Interviewer: The target is a lipocalin-like domain-containing protein from Spirosomataceae, and the binder is a nanobody. The chosen site runs across neighbouring strands where greasy valine, leucine and alanine side chains sit among threonines, glutamines and a few charged lysines. What chemical problem does that pose?

Designer: A binder has to cover the greasy patches without stranding the polar and charged groups beside them. Everything we discuss, structures and binding outcomes alike, is a computed estimate of interface quality with no experiment behind it.

Interviewer: Here are the sequences, each numbered straight along the chain as shown.
Target: MKRIALFLLLLAGVALSCKKSGGTDNVTPVDPRDRMVGSYTVGGQISITSGSRTLTPTSFSGTVGVTKSTQPTELYLDFDLQSGKERLTASLKDSSFTVLDKKTEPIILNGTSFVGQYTATGQFLREGKDQKFTFVSVSQDVDLKKLTAITGTKK
Starting nanobody: EVQLVESGGGVVQPGGSLRLSCAASGSTSNIALMAWYRQAPGKQRELVALIFSPGKTDSADSVKGRFTISRVNAKDTVYLQMNSLRPEDTALYYCYMVRVRDAVISEYWGQGTLVTVSS

A model of the two together, with the target as the first chain:
Amino acid sequence: MKRIALFLLLLAGVALSCKKSGGTDNVTPVDPRDRMVGSYTVGGQISITSGSRTLTPTSFSGTVGVTKSTQPTELYLDFDLQSGKERLTASLKDSSFTVLDKKTEPIILNGTSFVGQYTATGQFLREGKDQKFTFVSVSQDVDLKKLTAITGTKK
Amino acid sequence: EVQLVESGGGVVQPGGSLRLSCAASGSTSNIALMAWYRQAPGKQRELVALIFSPGKTDSADSVKGRFTISRVNAKDTVYLQMNSLRPEDTALYYCYMVRVRDAVISEYWGQGTLVTVSS
Repeated sequence: MKRIALFLLLLAGVALSCKKSGGTDNVTPVDPRDRMVGSYTVGGQISITSGSRTLTPTSFSGTVGVTKSTQPTELYLDFDLQSGKERLTASLKDSSFTVLDKKTEPIILNGTSFVGQYTATGQFLREGKDQKFTFVSVSQDVDLKKLTAITGTKK
Repeated sequence: EVQLVESGGGVVQPGGSLRLSCAASGSTSNIALMAWYRQAPGKQRELVALIFSPGKTDSADSVKGRFTISRVNAKDTVYLQMNSLRPEDTALYYCYMVRVRDAVISEYWGQGTLVTVSS
């Protein structure tokens, strides 16, 4: 008959003993999304490659709205580009992010639409007082690749 | 400009392993993407594996579980570890890198390194 179990289950740690005394200690975590949220003016390029042949890149401009999602480490990216509007959800780790909720993107070549497998990442960065981001996505179908690059600056 | 130099190709038996490396030099700031492509005789060049900065990877279905792309952050060097090689992996393997600066895409290709898988 075992009599040991409850003693081992009472290992409640003392989690609060590391607090400093006095009123000057700032223990409130900063939400890194706070400085990232806002409206960004963006410019970008699309490059399409078929096999070894790359088509002339096309440039575009627009805006991206960055807002917090209900998940504490996620952001909404609201693209308003010449090609249309789209919301993406991004998972933020430090200053880097990965798009979560988009898995495919069409690649249009000579009027034919191909379904490419989609991956996108980016980074937030500061340049002086400016809050910026970079964003790169790839959509790939066999030997057909659509590369999109975007740089944004917060208004 | 960015210059890419591949190495590590050679002749190997089926089931063997090789490690390809690609070193970047020149204006290597803002490299957003590194990849390996391959072109077998009579076929189109195809993507093998890619790695984004800051490290997300993807690979072709035909090589998943056998090939692994990795990078050394401080050296702008990308590797392709190739295991369980098959004759159909025989191809010229190209290093590829994308630089993005001020929303401008610049794409760079190496000259290729030959991998031959034969008994």

Interviewer: Begin in CDR3 with Ile105→His. The binder's Ile105 makes a backbone hydrogen bond to target Gln45 and lies against Gln45, Leu147 and Ala149. Would this variant bind the target less well than the baseline?

Designer: Yes, far less well, by prediction, so the starting design remains the baseline. The model finds no reliable placement for His105, so there are no new contacts to read. Histidine is more polar than isoleucine, which probably suits Leu147 and Ala149 poorly.

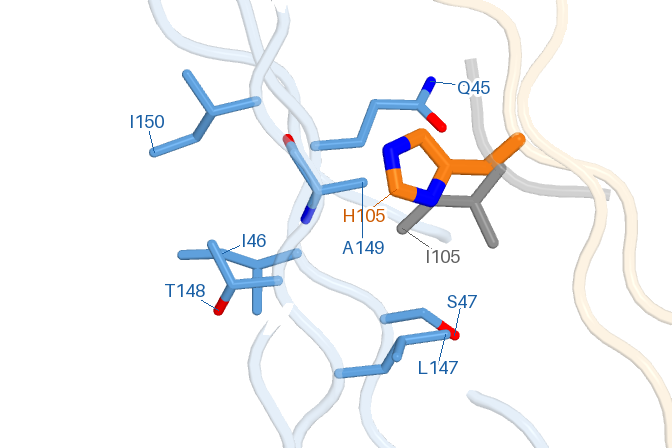
Ile105→His, with the old side chain in gray, the new one in orange and target residues including Gln45, Leu147 and Ala149 in blue, the variant laid onto the earlier design's pose. Only one of the repeated predictions is pictured each time, with dashes for its possible hydrogen bonds; the description keeps to bonds found in a majority of the models.

Interviewer: Next is CDR2, with Lys56→Val. Lys56 rests against three target threonines, Thr98, Thr119 and Thr121. Is the variant worth pursuing for binding?

Designer: No, it is predicted to bind worse, and the baseline stands. Val56 has no dependable modelled position. Valine is shorter and uncharged, so it may reach less of this polar threonine surface.

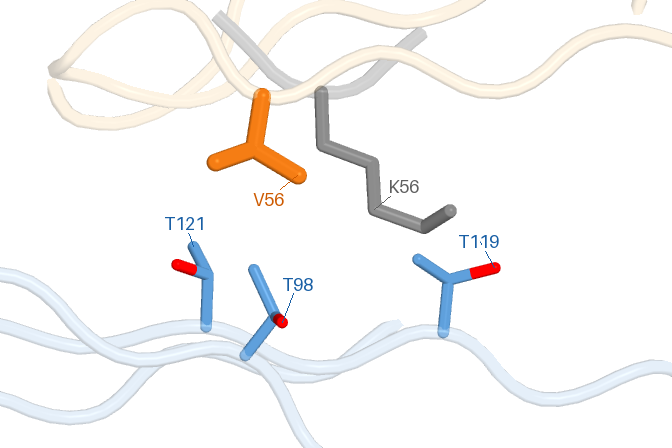
Lys56→Val beside target residues Thr98, Thr119 and Thr121.

Interviewer: Back to position 105, this time Ile105→Gln. The isoleucine's contacts are the ones you described: Gln45, Leu147 and Ala149. Would the substitution disrupt binding to the target?

Designer: Yes, the prediction is that binding is disrupted, and the baseline is kept. Again the model doesn't commit to a pose. Glutamine brings a polar amide to a spot partly lined by Leu147 and Ala149, a likely mismatch.

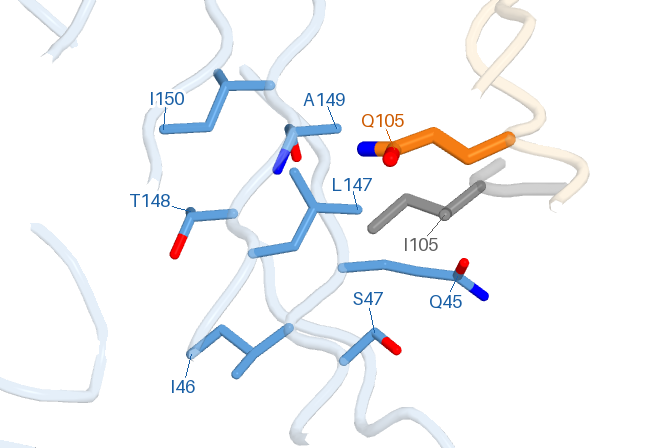
Ile105→Gln near target residues Gln45, Leu147 and Ala149, with the variant laid onto the earlier design's pose.

Interviewer: Also in CDR3, Val100→Leu. Val100 touches target Ala149. True or false: relative to the baseline, this would favor binding?

Designer: False; predicted binding is about the same, so the substitution isn't carried forward. Leu100 keeps Ala149 and adds Thr134. Elsewhere, binder Gln44 gains a hydrogen bond to Asp143 and Pro54 reaches Thr121, while Lys56 loses Thr121. Both side chains are greasy and similar in size, which may be why so little changes.

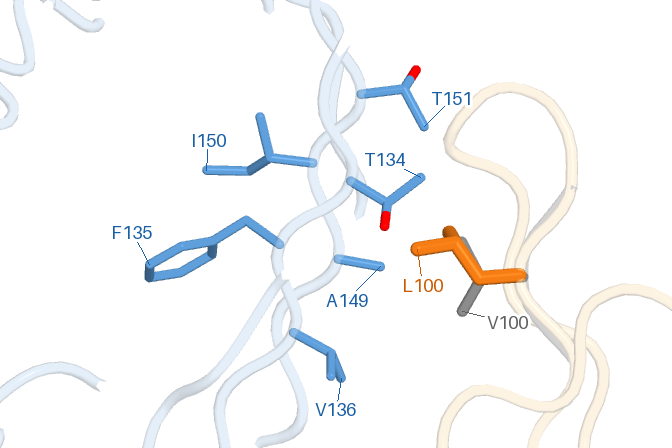
Val100→Leu near target residues Thr134, Val136 and Ala149.

Interviewer: Now Ser106→His, between two CDR3 residues that do touch the target. Ser106 itself has no steady target contact. Would this variant bind less well than the baseline?

Designer: No, it is predicted to bind better, and it becomes the new baseline. Yet His106 has no steady target contact either, so the contacts don't explain the gain.

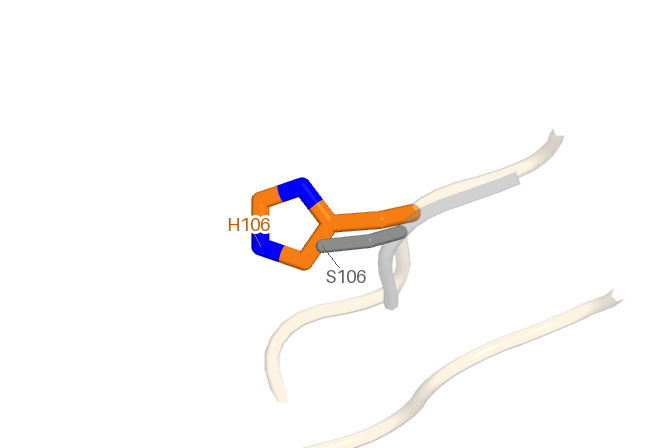
Ser106→His, with no target residue close enough to be drawn.

Interviewer: With His106 in place, try Ile105→Leu. Ile105 still has its backbone hydrogen bond to Gln45, and it now lies against Gln45, Ile46, Ser47, Leu147 and Ala149. Is the variant worth pursuing for binding?

Designer: No, it is predicted to bind worse, and the His106 design stays as baseline. The modelled pose itself changes: Leu105 makes a backbone hydrogen bond to Thr119 and sits against Ala120, Thr121, Val136, Ser137 and Val138. Leucine is as greasy as isoleucine, so greasiness alone doesn't seem to be enough here; side-chain shape may matter too.

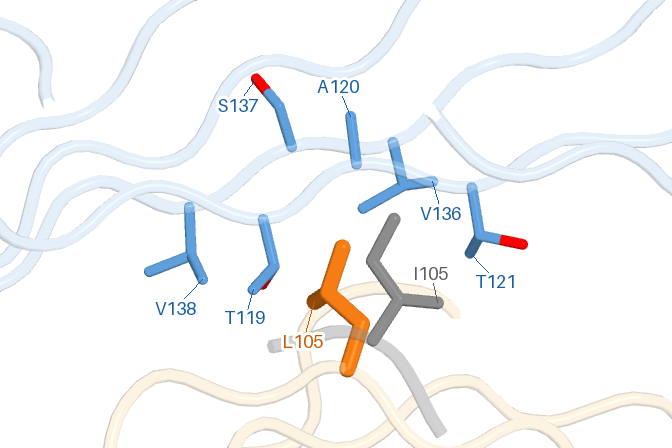
Ile105→Leu near target residues Thr119, Thr121, Val136 and Val138, with the old binder laid onto the new pose.

Interviewer: At the end of CDR3, Glu107→Ala. Glu107 forms a salt bridge with target Lys145, hydrogen-bonds to Ser47 and touches Leu147. Would the substitution disrupt binding?

Designer: Yes, severely, according to the prediction, so the baseline doesn't move. No trustworthy pose emerges for Ala107. Alanine cannot supply the negative charge that pairs with Lys145, the most likely cause.

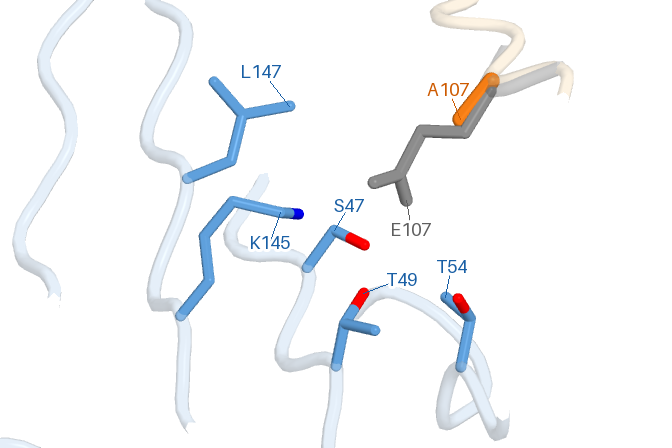
Glu107→Ala near target residues Ser47, Lys145 and Leu147, with the variant laid onto the earlier design's pose.

Interviewer: Return to CDR2 for Lys56→Arg, which keeps the positive charge. Lys56 is the residue resting against Thr98, Thr119 and Thr121. True or false: this would favor binding relative to the baseline?

Designer: False; it is predicted to disfavor binding strongly, and the baseline is retained. The model can't place Arg56 with confidence. Positive charge alone evidently doesn't satisfy this position, and arginine's bulkier end group may fit less well.

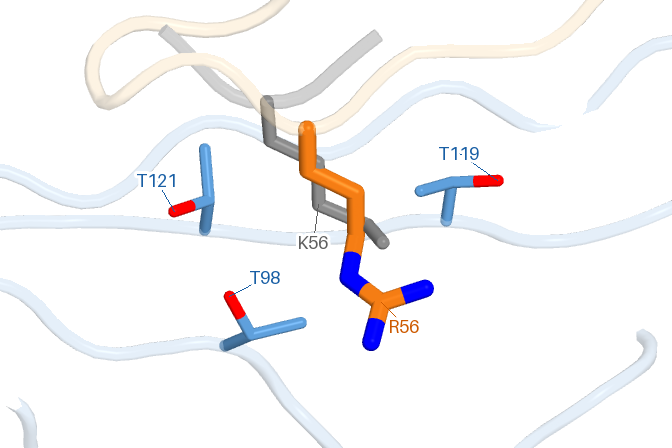
Lys56→Arg beside target residues Thr98, Thr119 and Thr121.

Interviewer: Two positions earlier in the same loop, Pro54→Thr. In the baseline, Pro54 touches target Gln123. Would the variant bind less well?

Designer: No, better, by prediction. Thr54 joins His106 in the new baseline. It contacts Ser96, Thr121 and Gly122 instead of Gln123. Threonine's small polar side chain plausibly suits these neighbors better than proline's greasy ring.

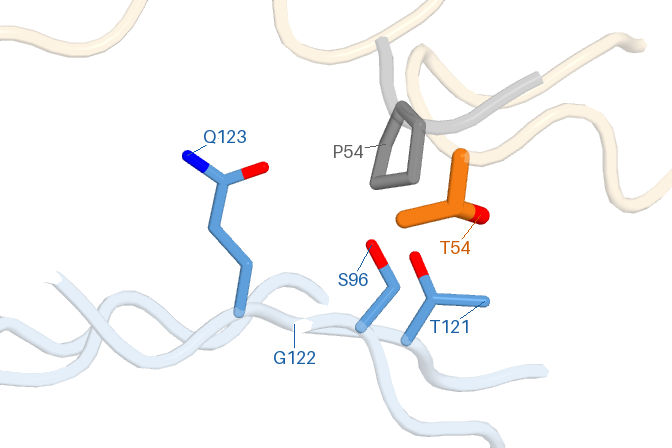
Pro54→Thr near target residues Ser96, Thr121, Gly122 and Gln123.

Interviewer: Now Glu107→Gln, close in size to the original but without its charge. The glutamate has its salt bridge to Lys145, its hydrogen bond to Ser47 and its contact with Leu147. Is the variant worth pursuing for binding?

Designer: No, it is predicted to bind far worse, and the baseline is unchanged. There is no reliable pose for Gln107. Since glutamine is nearly the same size and still polar, the missing negative charge looks like the main suspect.

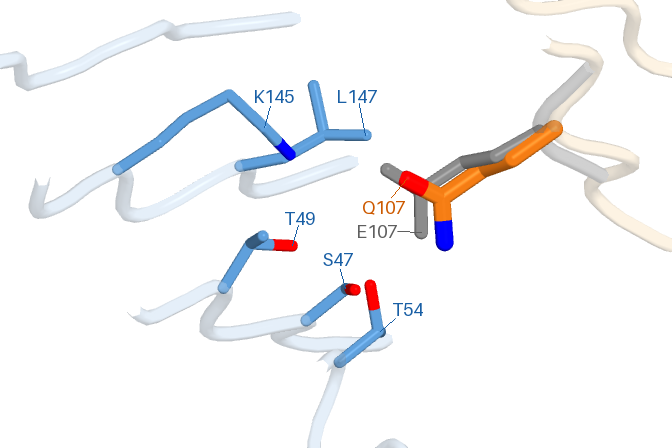
Glu107→Gln near target residues Ser47, Lys145 and Leu147, with the variant laid onto the earlier design's pose.

Interviewer: In CDR2, Phe52→Thr. Phe52 spreads over Thr119, Thr121, Val136 and Val138. Would swapping that ring for threonine disrupt binding?

Designer: No, the prediction is that it enhances binding, so the baseline now carries His106, Thr54 and Thr52. Thr52 hydrogen-bonds to Thr98 and touches Thr98 and Thr121. Next to it, binder Ser53 gains side-chain and backbone hydrogen bonds to Thr121. Leu50 shifts from Val138 to Thr119, while Thr54 loses Thr121 and Lys56 loses Thr119. A small polar residue probably suits this threonine-rich patch better than a large aromatic one.

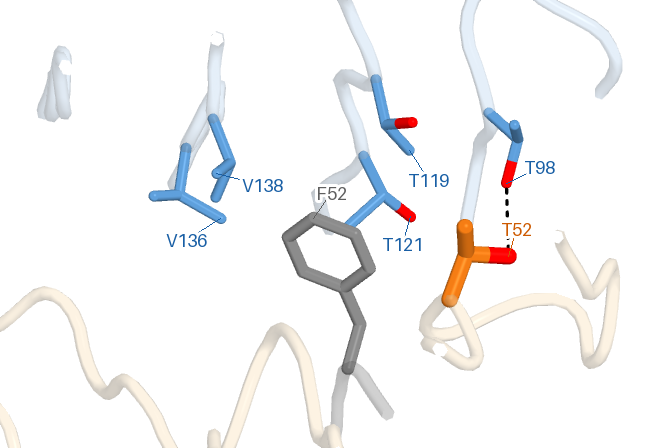
Phe52→Thr near target residues Thr98, Thr119, Thr121, Val136 and Val138.

Interviewer: Position 107 once more, with Glu107→Ile. In this baseline the glutamate keeps its salt bridge to Lys145 and its contact with Leu147. True or false: the greasy replacement would favor binding?

Designer: False; it is predicted to disfavor binding strongly, and the baseline holds. Ile107 gets no confident placement. Isoleucine might have suited Leu147, but it leaves Lys145 without a charged partner, the same lack as with alanine and glutamine.

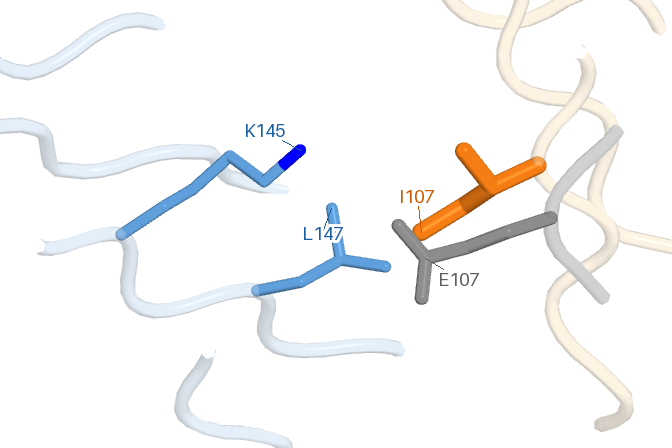
Glu107→Ile near target residues Lys145 and Leu147.

Interviewer: Then Ala103→Asn in CDR3. Ala103 touches Gly43 and makes a backbone hydrogen bond to Thr151. Would this variant bind less well than the baseline?

Designer: Yes, far less well, by prediction, and Ala103 stays. Asn103 still touches Gly43 and hydrogen-bonds to Thr151, now through its side chain. Away from the substitution, Thr54 loses its contact with Thr98. Asparagine's extra size and polarity may be unwelcome, but these small changes don't account for so large a drop.

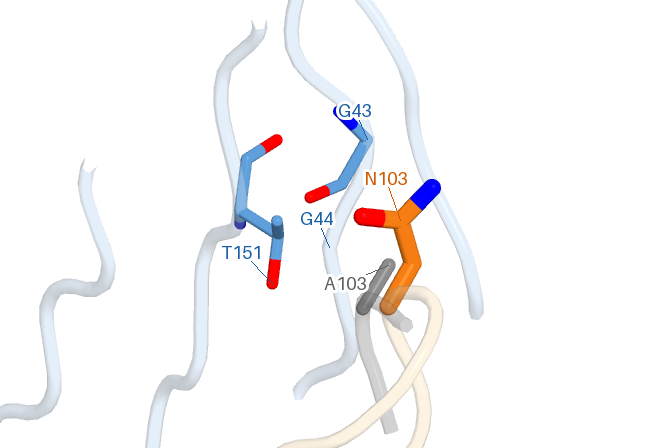
Ala103→Asn near target residues Gly43, Gly44 and Thr151.

Interviewer: At the start of CDR3, Tyr96→Leu. Tyr96 hydrogen-bonds to target Lys145. Is the variant worth pursuing for binding?

Designer: No, it is predicted to bind far worse, and the baseline keeps its tyrosine. Leu96 has no steady target contact. Thr52 loses its hydrogen bond to Thr98, and Ser53 loses both of its bonds to Thr121; Ile105 picks up only Thr148. Leucine's side chain cannot hydrogen-bond, so losing the link to Lys145 is a likely part of the cause.

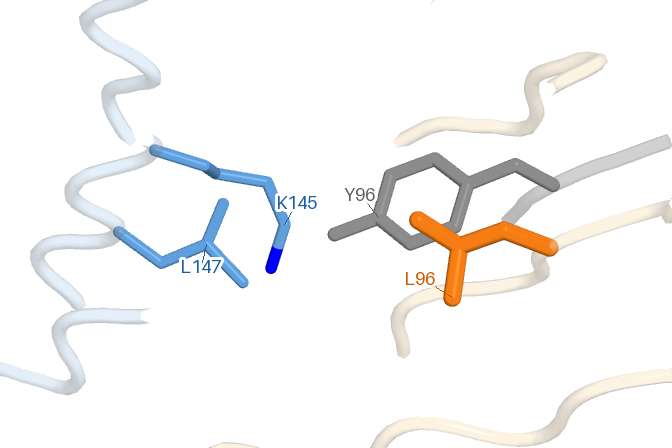
Tyr96→Leu near target residues Lys145 and Leu147.

Interviewer: Finally for CDR2, Thr54→Pro, which restores the original residue now that Thr52 is present. Thr54 hydrogen-bonds to Thr98 and touches Lys93, Ser96, Phe97 and Thr98. Would that disrupt binding?

Designer: Yes, badly, the prediction says, so Thr54 remains. Pro54 touches only Ser96 and Thr121. Thr52 loses its hydrogen bond to Thr98, Ser53 loses its backbone bond to Thr121 and Leu50 loses Thr119; Tyr37 gains Lys145 and Lys56 gains Thr119. Proline has no hydroxyl, so it cannot replace threonine's side-chain hydrogen bond.

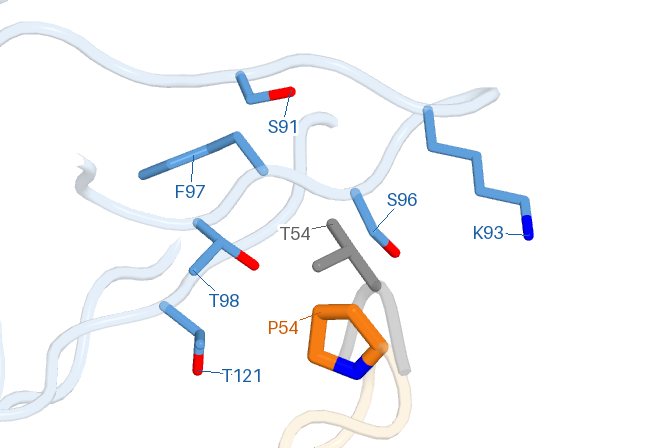
Thr54→Pro near target residues Lys93, Ser96, Phe97, Thr98 and Thr121.

Interviewer: Which design comes out on top overall?

Designer: The one carrying Ser106→His/Pro54→Thr/Phe52→Thr, predicted to bind far better than the starting nanobody.
Best design: EVQLVESGGGVVQPGGSLRLSCAASGSTSNIALMAWYRQAPGKQRELVALITSTGKTDSADSVKGRFTISRVNAKDTVYLQMNSLRPEDTALYYCYMVRVRDAVIHEYWGQGTLVTVSS

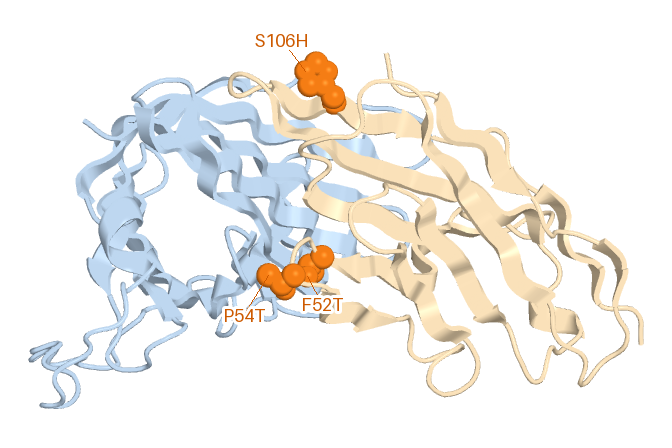
The whole complex, with the target in pale blue, the binder in pale orange, and His106, Thr54 and Thr52 as orange spheres.

Interviewer: So what does this target want from a binder?

Designer: The predictions favor a negative charge at position 107, facing Lys145; alanine, glutamine and isoleucine all fail there. They favor Tyr96 as a second partner for that lysine. At 105 they favor isoleucine, beside Leu147 and Ala149; histidine, glutamine and even leucine do worse. Position 100 accepts valine or leucine about equally, and 103 favors small alanine over asparagine.

In CDR2, facing the target's threonines, they favor small polar side chains: threonine over phenylalanine at 52, and threonine over proline at 54, in both backgrounds tried. Lys56 is best left alone, since neither valine nor arginine replaces it. His106 is favored over serine, though its contacts don't say why.

What to avoid, then, is removing the charge at 107, putting polar groups at 105, or returning proline to 54. All of this remains a set of predictions, and whether the design really binds is unknown.